# Side-chain requirements for a minibinder to the phosphodiesterase RpfG

A largely nonpolar helical surface poses a problem of shape: it offers few polar groups to steer a partner, so recognition depends heavily on how side chains fit together. The site considered here, rich in leucine and other aliphatic residues, lies on the cyclic di-GMP phosphodiesterase response regulator RpfG from Clostridia. The binder is a 65-residue minibinder. All structures and changes in binding described below come from computation, not experiment.

Target sequence: MLWNLTLALFYVLLARDRVTAIHCKNVAKYAAAIGNVLGLSPEEIKEVYIASLLHDVGKIGLPDRLLKTTRKYTRWEKQMVQQHVVIGRNLLASLGFSKAIVDGVYYHHERYDGMGYIKGLIGDQIPLFGRIIAIADTFDALTSKRPYRDPLPVHQAIGILKDSNGQFDPELLKCFLQSVELLRIDVR

Starting binder: MKKKKYSLAMALAIFAARQAKKTGKFNEELADFIKEADDKYKDEPDRTFTLDEVQKAYEEFLKRR

Predicted starting complex, target first:
Amino acid sequence: MLWNLTLALFYVLLARDRVTAIHCKNVAKYAAAIGNVLGLSPEEIKEVYIASLLHDVGKIGLPDRLLKTTRKYTRWEKQMVQQHVVIGRNLLASLGFSKAIVDGVYYHHERYDGMGYIKGLIGDQIPLFGRIIAIADTFDALTSKRPYRDPLPVHQAIGILKDSNGQFDPELLKCFLQSVELLRIDVR
Amino acid sequence: MKKKKYSLAMALAIFAARQAKKTGKFNEELADFIKEADDKYKDEPDRTFTLDEVQKAYEEFLKRR
């Protein structure tokens, strides 16, 4: 049942914004890998995979022009785009997704240093799935082809993650780096 | 009371999720409907829909398949 709801939502995202949908699929793979190294149960790994697959689903509620623009966002447009975590949380909660999944979606843009959005939570105040997705999301954003930007080599993306100055949970970042070694994630 | 209206994408997401829950599956018919509806209204980005309108459109889609 939950998986069929997830597929339905993911397919709407795929139809509307293929680039974002592919990104979410990659993020789900990386988040599950972090969860595996961290020692999460099979059910917890399933849940973080779902949260990651749907983490940007709220973008379907944004105006098309924000999704299709090639230029940098104005400050106001950036604030509008930030609402995708609110839209995603509200959508998933209304459909009966677990609190862990909903929280992963809502908090995946919080920063471990407290400088993120929407709540500015600090450290372990950020729910675990939000902390996991933050790492996976950033890594995919650096290493995947995006409109108007070429992907970085994996070693360069890893360097950026290591130099983040408190953006990520350091224990979870360690788990991600181990997952890269174990899975030999080496993009050309 | 007014029926709530949504953007096409939000209406499709809510409808498709509820349909998949009701039938217990996400299938090719539902996927094809989502794609057809998205293509049909791509030139009307400001148009909004009630869930009843989406349900009726789905029923009409099934008749044509």

In the starting model, the binder's first helix lies against target residues including L5, V12, I60 and L95. The following loop meets target N4, and the second helix meets target Y11. Each trial makes a substitution in the incumbent, the best design up to that point, and is judged against it.

## 1. A31L

Binder A31, in the second helix, rests against target Y11. With leucine here, the binder is predicted to suffer a large loss of affinity relative to the incumbent. No reliable bound arrangement emerges, so new contacts cannot be assigned. The space beside the tyrosine may be too shallow for leucine.

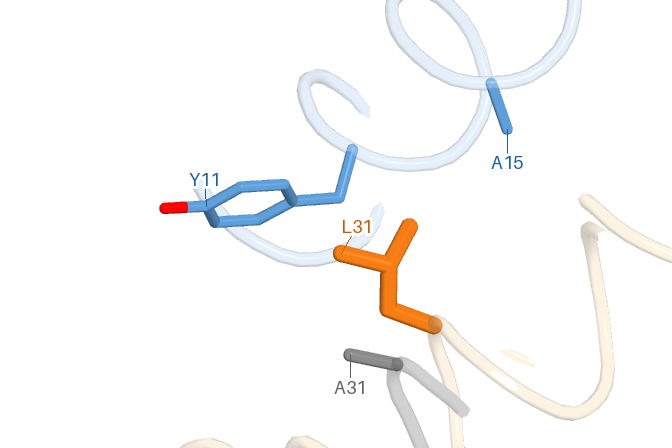
A31L beside target Y11 and A15, with the old side chain in gray, the new one in orange and target residues in blue. Here and below, any dashes link polar atoms that lie close in one sampled model; the text goes by what most predictions agree on, which may be fewer bonds.

## 2. A17Y

Binder A17, in the first helix, contacts target L9 and L95. Relative to the incumbent, A17Y is expected to bind far worse. The complex can no longer be modelled with confidence. A methyl group lets a helix approach these leucines closely, whereas a phenolic ring would plausibly hold it away.

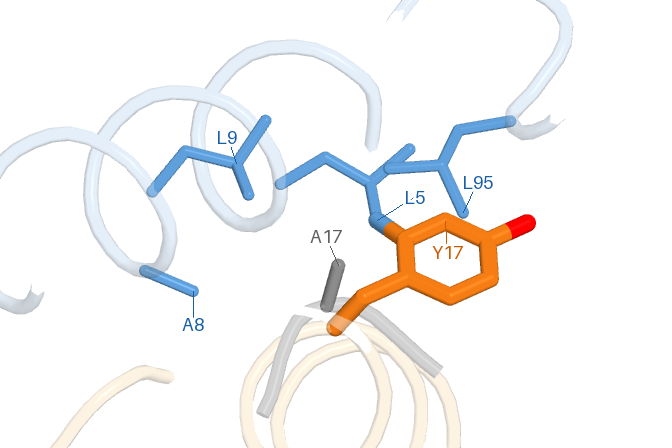
A17Y with target L5, A8, L9 and L95.

## 3. A13F

One turn earlier, binder A13 lies against target V12. The A13F variant is predicted to bind much more weakly. Its placement on the target is also uncertain. Although phenylalanine suits nonpolar surroundings, there seems to be no room for its ring.

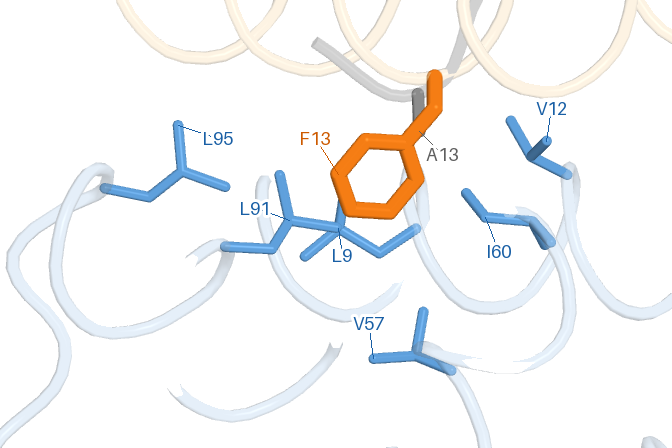
A13F among target L9, V12, V57, I60, L91 and L95.

## 4. A31G

This substitution removes the methyl group with which binder A31 meets target Y11. The computed result is a loss of affinity. Glycine keeps no consistent contact with the target, and binder I34 also loses Y11. The methyl probably provides useful packing, and glycine's flexibility may additionally loosen the helix.

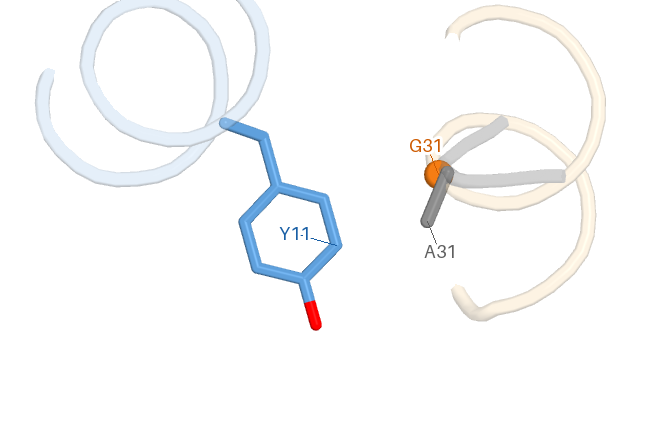
A31G next to target Y11.

## 5. S7R

Binder S7, in the loop before the first helix, only grazes target I60. Relative to the incumbent, S7R is predicted to bind better. The arginine lies against target P63, although binder M10 gives up target G61 and I87. Its long side chain likely reaches surface that serine cannot. The neighboring target D64 might also favor a positive charge, but no salt bridge appears. S7R is carried forward as the new incumbent.

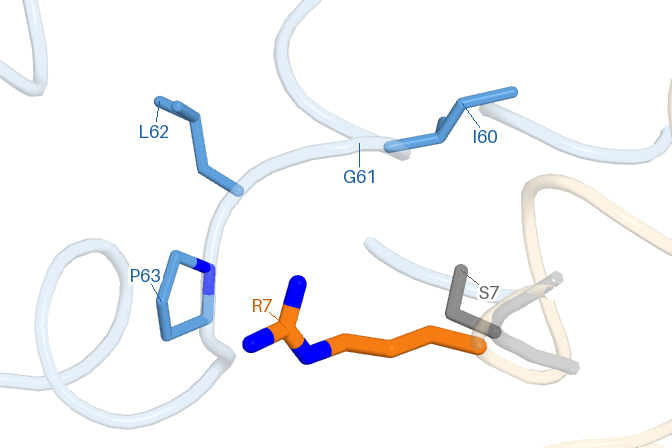
S7R with target I60, G61, L62 and P63.

## 6. K21Y

Binder K21, near the end of the first helix, leans on target L5. The K21Y variant is predicted to bind far more weakly. Tyrosine touches both target M1 and L5, but the distant contact between binder R7 and target P63 disappears. A rigid ring in place of a flexible chain may shift the seating of the whole helix.

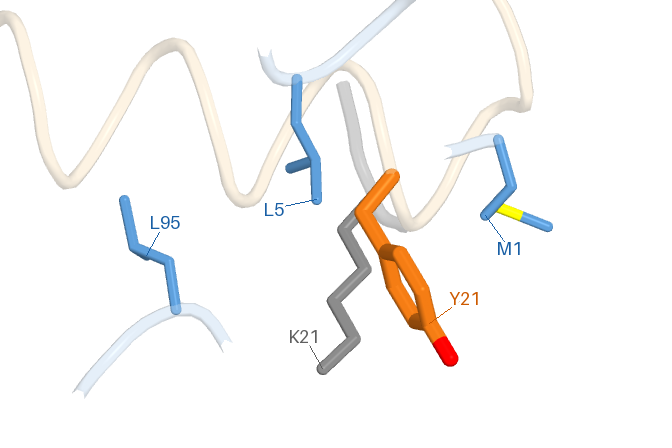
K21Y with target M1, L5 and L95.

## 7. L8E

Binder L8, in the first helix, makes only marginal contact with target R16. After L8E, the binder is expected to lose affinity. Glutamate does form a salt bridge with R16, while binder L12 loses target V12. An ion pair must repay the cost of shedding water, and this one apparently fails to offset the lost nonpolar packing.

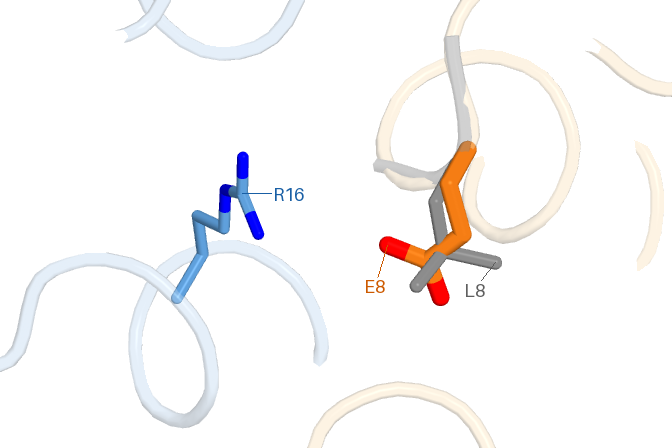
L8E beside target R16.

## 8. K21G

Here the binder lysine that meets target L5 is reduced to glycine. Relative to the incumbent, K21G is computed to bind far worse. Glycine scarcely reaches L5, binder R7 loses target P63, and binder L12 loses target V12. Taken with K21Y, this suggests that lysine's long, pliable chain helps seat the helix in a way that neither a ring nor a gap can.

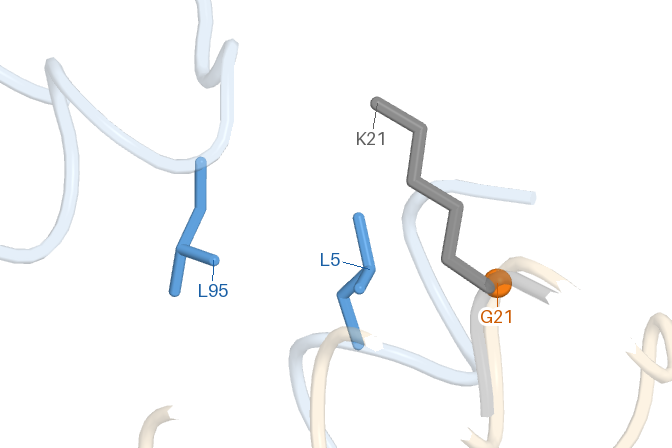
K21G with target L5 and L95.

## 9. A31V

Valine now replaces binder A31 against target Y11. The variant is predicted to bind much worse than the incumbent. Valine retains the Y11 contact, but the backbone hydrogen bond between binder F26 and target N4 is lost. Even modest added bulk may displace the adjoining loop, consistent with a space sized for alanine.

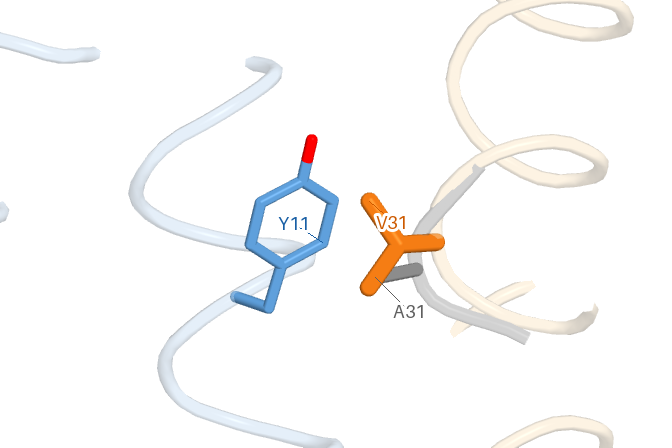
A31V next to target Y11.

## 10. F26I

Binder F26, in the loop between the first two helices, contacts target L7, A8 and Y11 and shares a backbone hydrogen bond with target N4. F26I brings a large predicted loss of affinity. The model yields no dependable docked structure. Isoleucine is still hydrophobic, so the likely deficit is shape: a branched chain cannot cover this patch as a flat ring does.

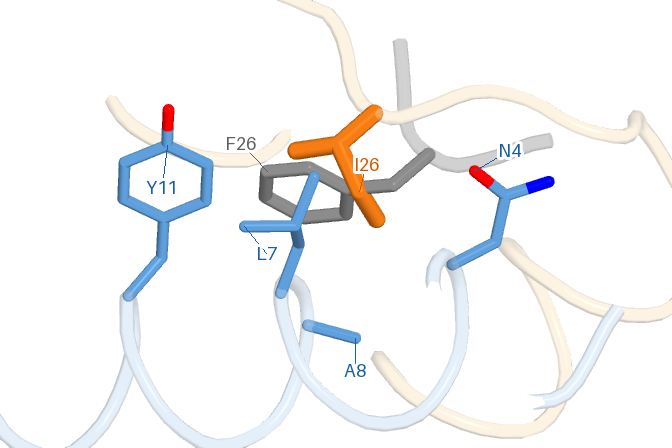
F26I with target N4, L7, A8 and Y11.

## 11. I14M

Binder I14, in the first helix, just brushes target L91. Relative to the incumbent, I14M is predicted to bind worse. Methionine touches L91 equally lightly, and the contacts offer no explanation for the decline.

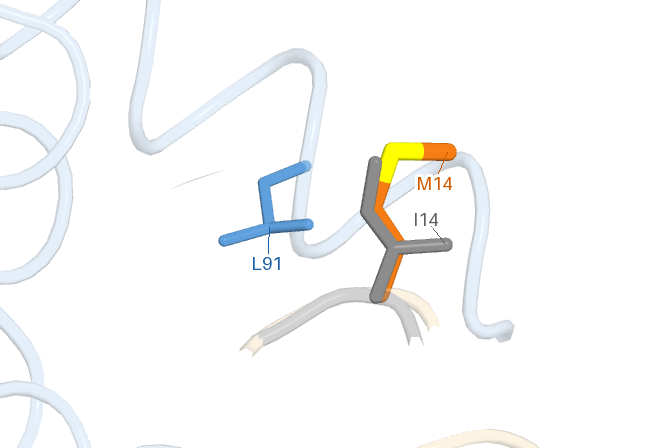
I14M near target L91.

## 12. A31P

Proline is introduced where binder A31 meets target Y11. The variant is predicted to bind far less well. Proline holds no stable target contact. Binder A17 gains target L5, but binder M10, I34 and P45 lose target I60, Y11 and D64, respectively. Lacking an amide hydrogen, proline probably distorts the second helix. Alanine thus appears to combine the size and helical preference this position needs.

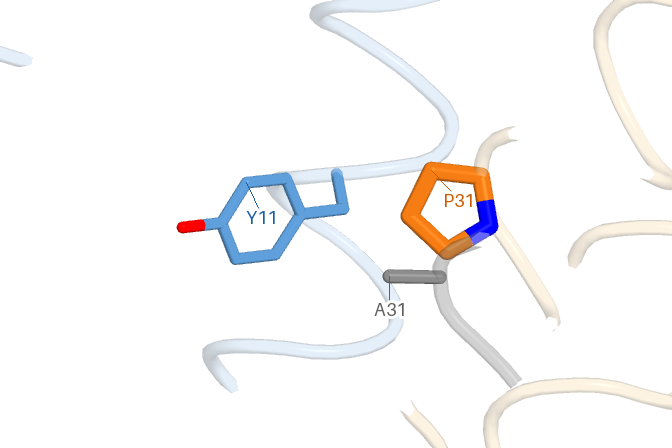
A31P next to target Y11.

## 13. L12W

Binder L12, in the first helix, sits against target V12. After L12W, the computed affinity falls sharply. No trustworthy binding mode remains. The indole is probably too large for the space between the helices.

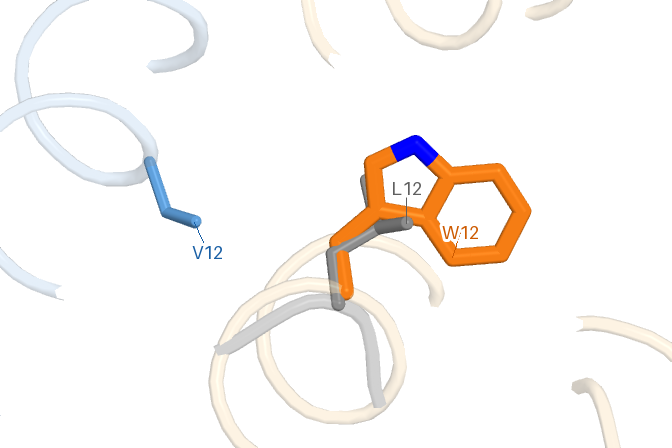
L12W beside target V12.

## 14. R7E

This substitution reverses the charge of binder R7, which lies against target P63. Relative to the incumbent, R7E is expected to bind far worse. Glutamate only skims target G61 and L62, and binder M10 loses target I60. Shorter reach and repulsion from target D64 could both contribute. That would fit the predicted advantage of arginine over serine, though length and charge are not separated here.

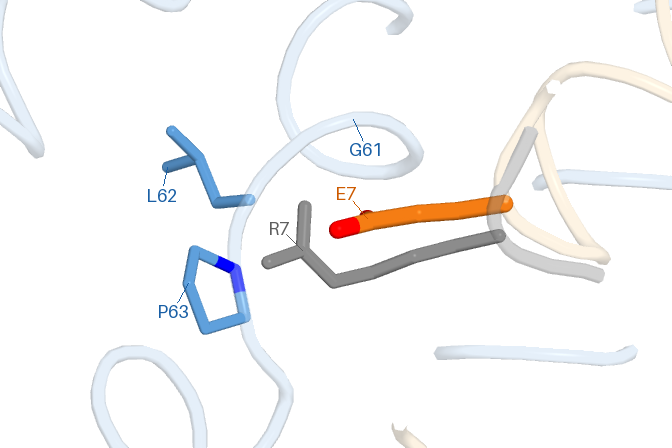
R7E with target G61, L62 and P63.

## 15. A20V

Binder A20, late in the first helix, touches target N4. The A20V variant is predicted to bind better than the incumbent. Valine contacts both N4 and target L5. Binder K21 now also rests on target L95 and hydrogen-bonds to its backbone, while binder A17 releases target L9. The added methyl groups seem to fill spare room and settle the end of the helix. A20V joins S7R in the new incumbent.

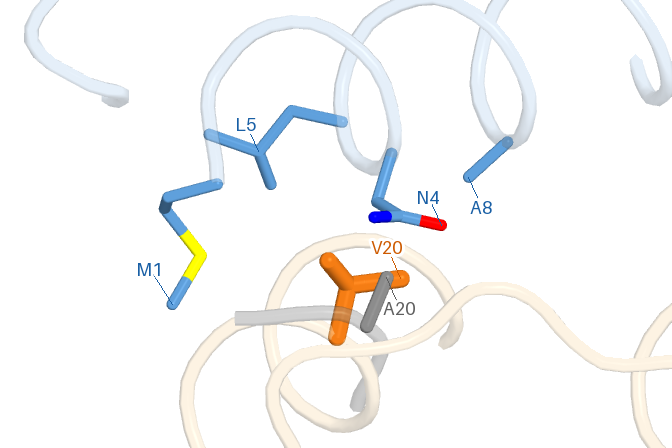
A20V with target M1, N4, L5 and A8.

## 16. K35F

Binder K35, in the second helix, is in slight contact with target Y11. After K35F, the predicted affinity is about level with the incumbent's. The ring meets target Y11, L14 and A15, and binder D38 gains contact with target R16, but binder I34 loses Y11. These changes may roughly cancel, and the substitution is not retained.

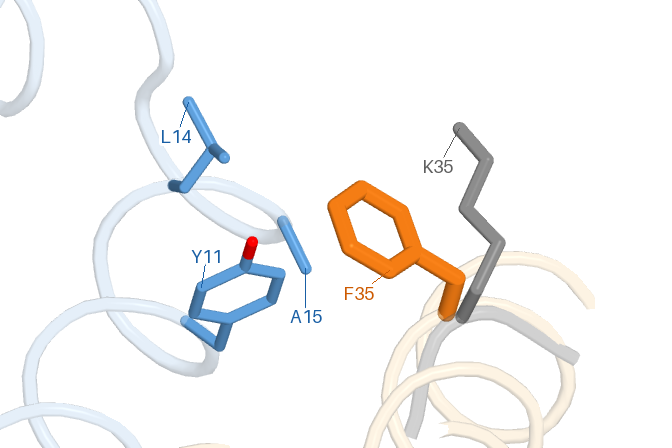
K35F with target Y11, L14 and A15.

## 17. L12I

Binder L12, against target V12, is exchanged for its isomer. Relative to the incumbent, L12I is computed to bind about the same. Isoleucine contacts V12 only lightly. Considered alongside L12W, this suggests that avoiding excess bulk matters more here than the exact aliphatic shape. The incumbent keeps its leucine.

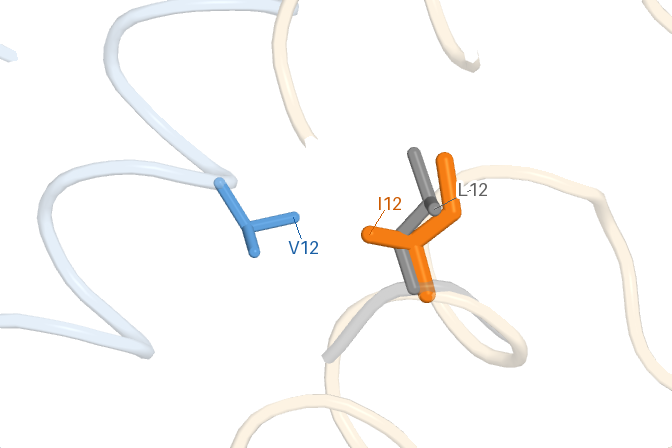
L12I beside target V12.

## The resulting design and the requirements of the site

The best design overall is S7R+A20V. It is predicted to bind far better than the starting binder, and its interface is modelled with confidence.

Final binder: MKKKKYRLAMALAIFAARQVKKTGKFNEELADFIKEADDKYKDEPDRTFTLDEVQKAYEEFLKRR

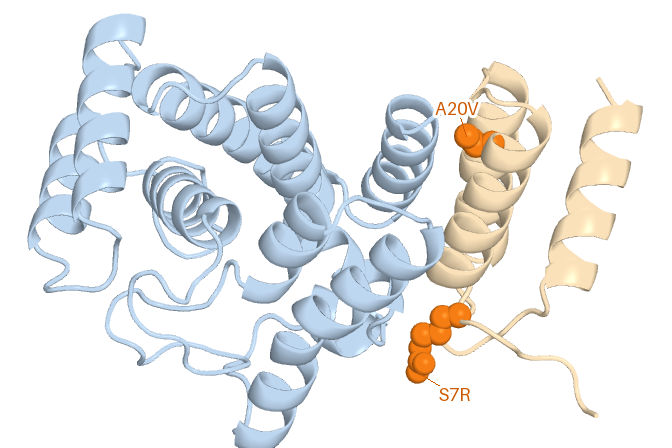
The final complex, with the target in pale blue, the binder in pale orange and the side chains changed by S7R+A20V as orange spheres.

The predictions favor a closely fitted, mainly nonpolar interface. Along the first helix, they prefer alanine to a large aromatic at binder positions 13 and 17, facing target V12 and L95, and accept leucine or isoleucine at position 12. Alanine is also preferred at binder position 31, against target Y11. The flat ring of binder F26 is favored over target L7, A8 and Y11, with the loop backbone at G24 and F26 hydrogen-bonded to target N4.

At the ends of the first helix, the predictions favor greater reach: arginine at binder position 7 against target P63, valine at 20 against target N4 and L5, and lysine at 21 against target L5 and L95. Binder A9, M10, I34 and P45 complete the modelled interface, along with a salt bridge from binder D38 to target R16, although none of these binder residues was varied.

The predictions disfavor large rings at binder positions 12, 13, 17 and 21, glycine at 21 or 31, larger side chains or proline at 31, glutamate at 7 or 8, methionine at 14 and isoleucine at 26. On this target, they favor a new contact chiefly when it adds to the fit without unseating the binder elsewhere.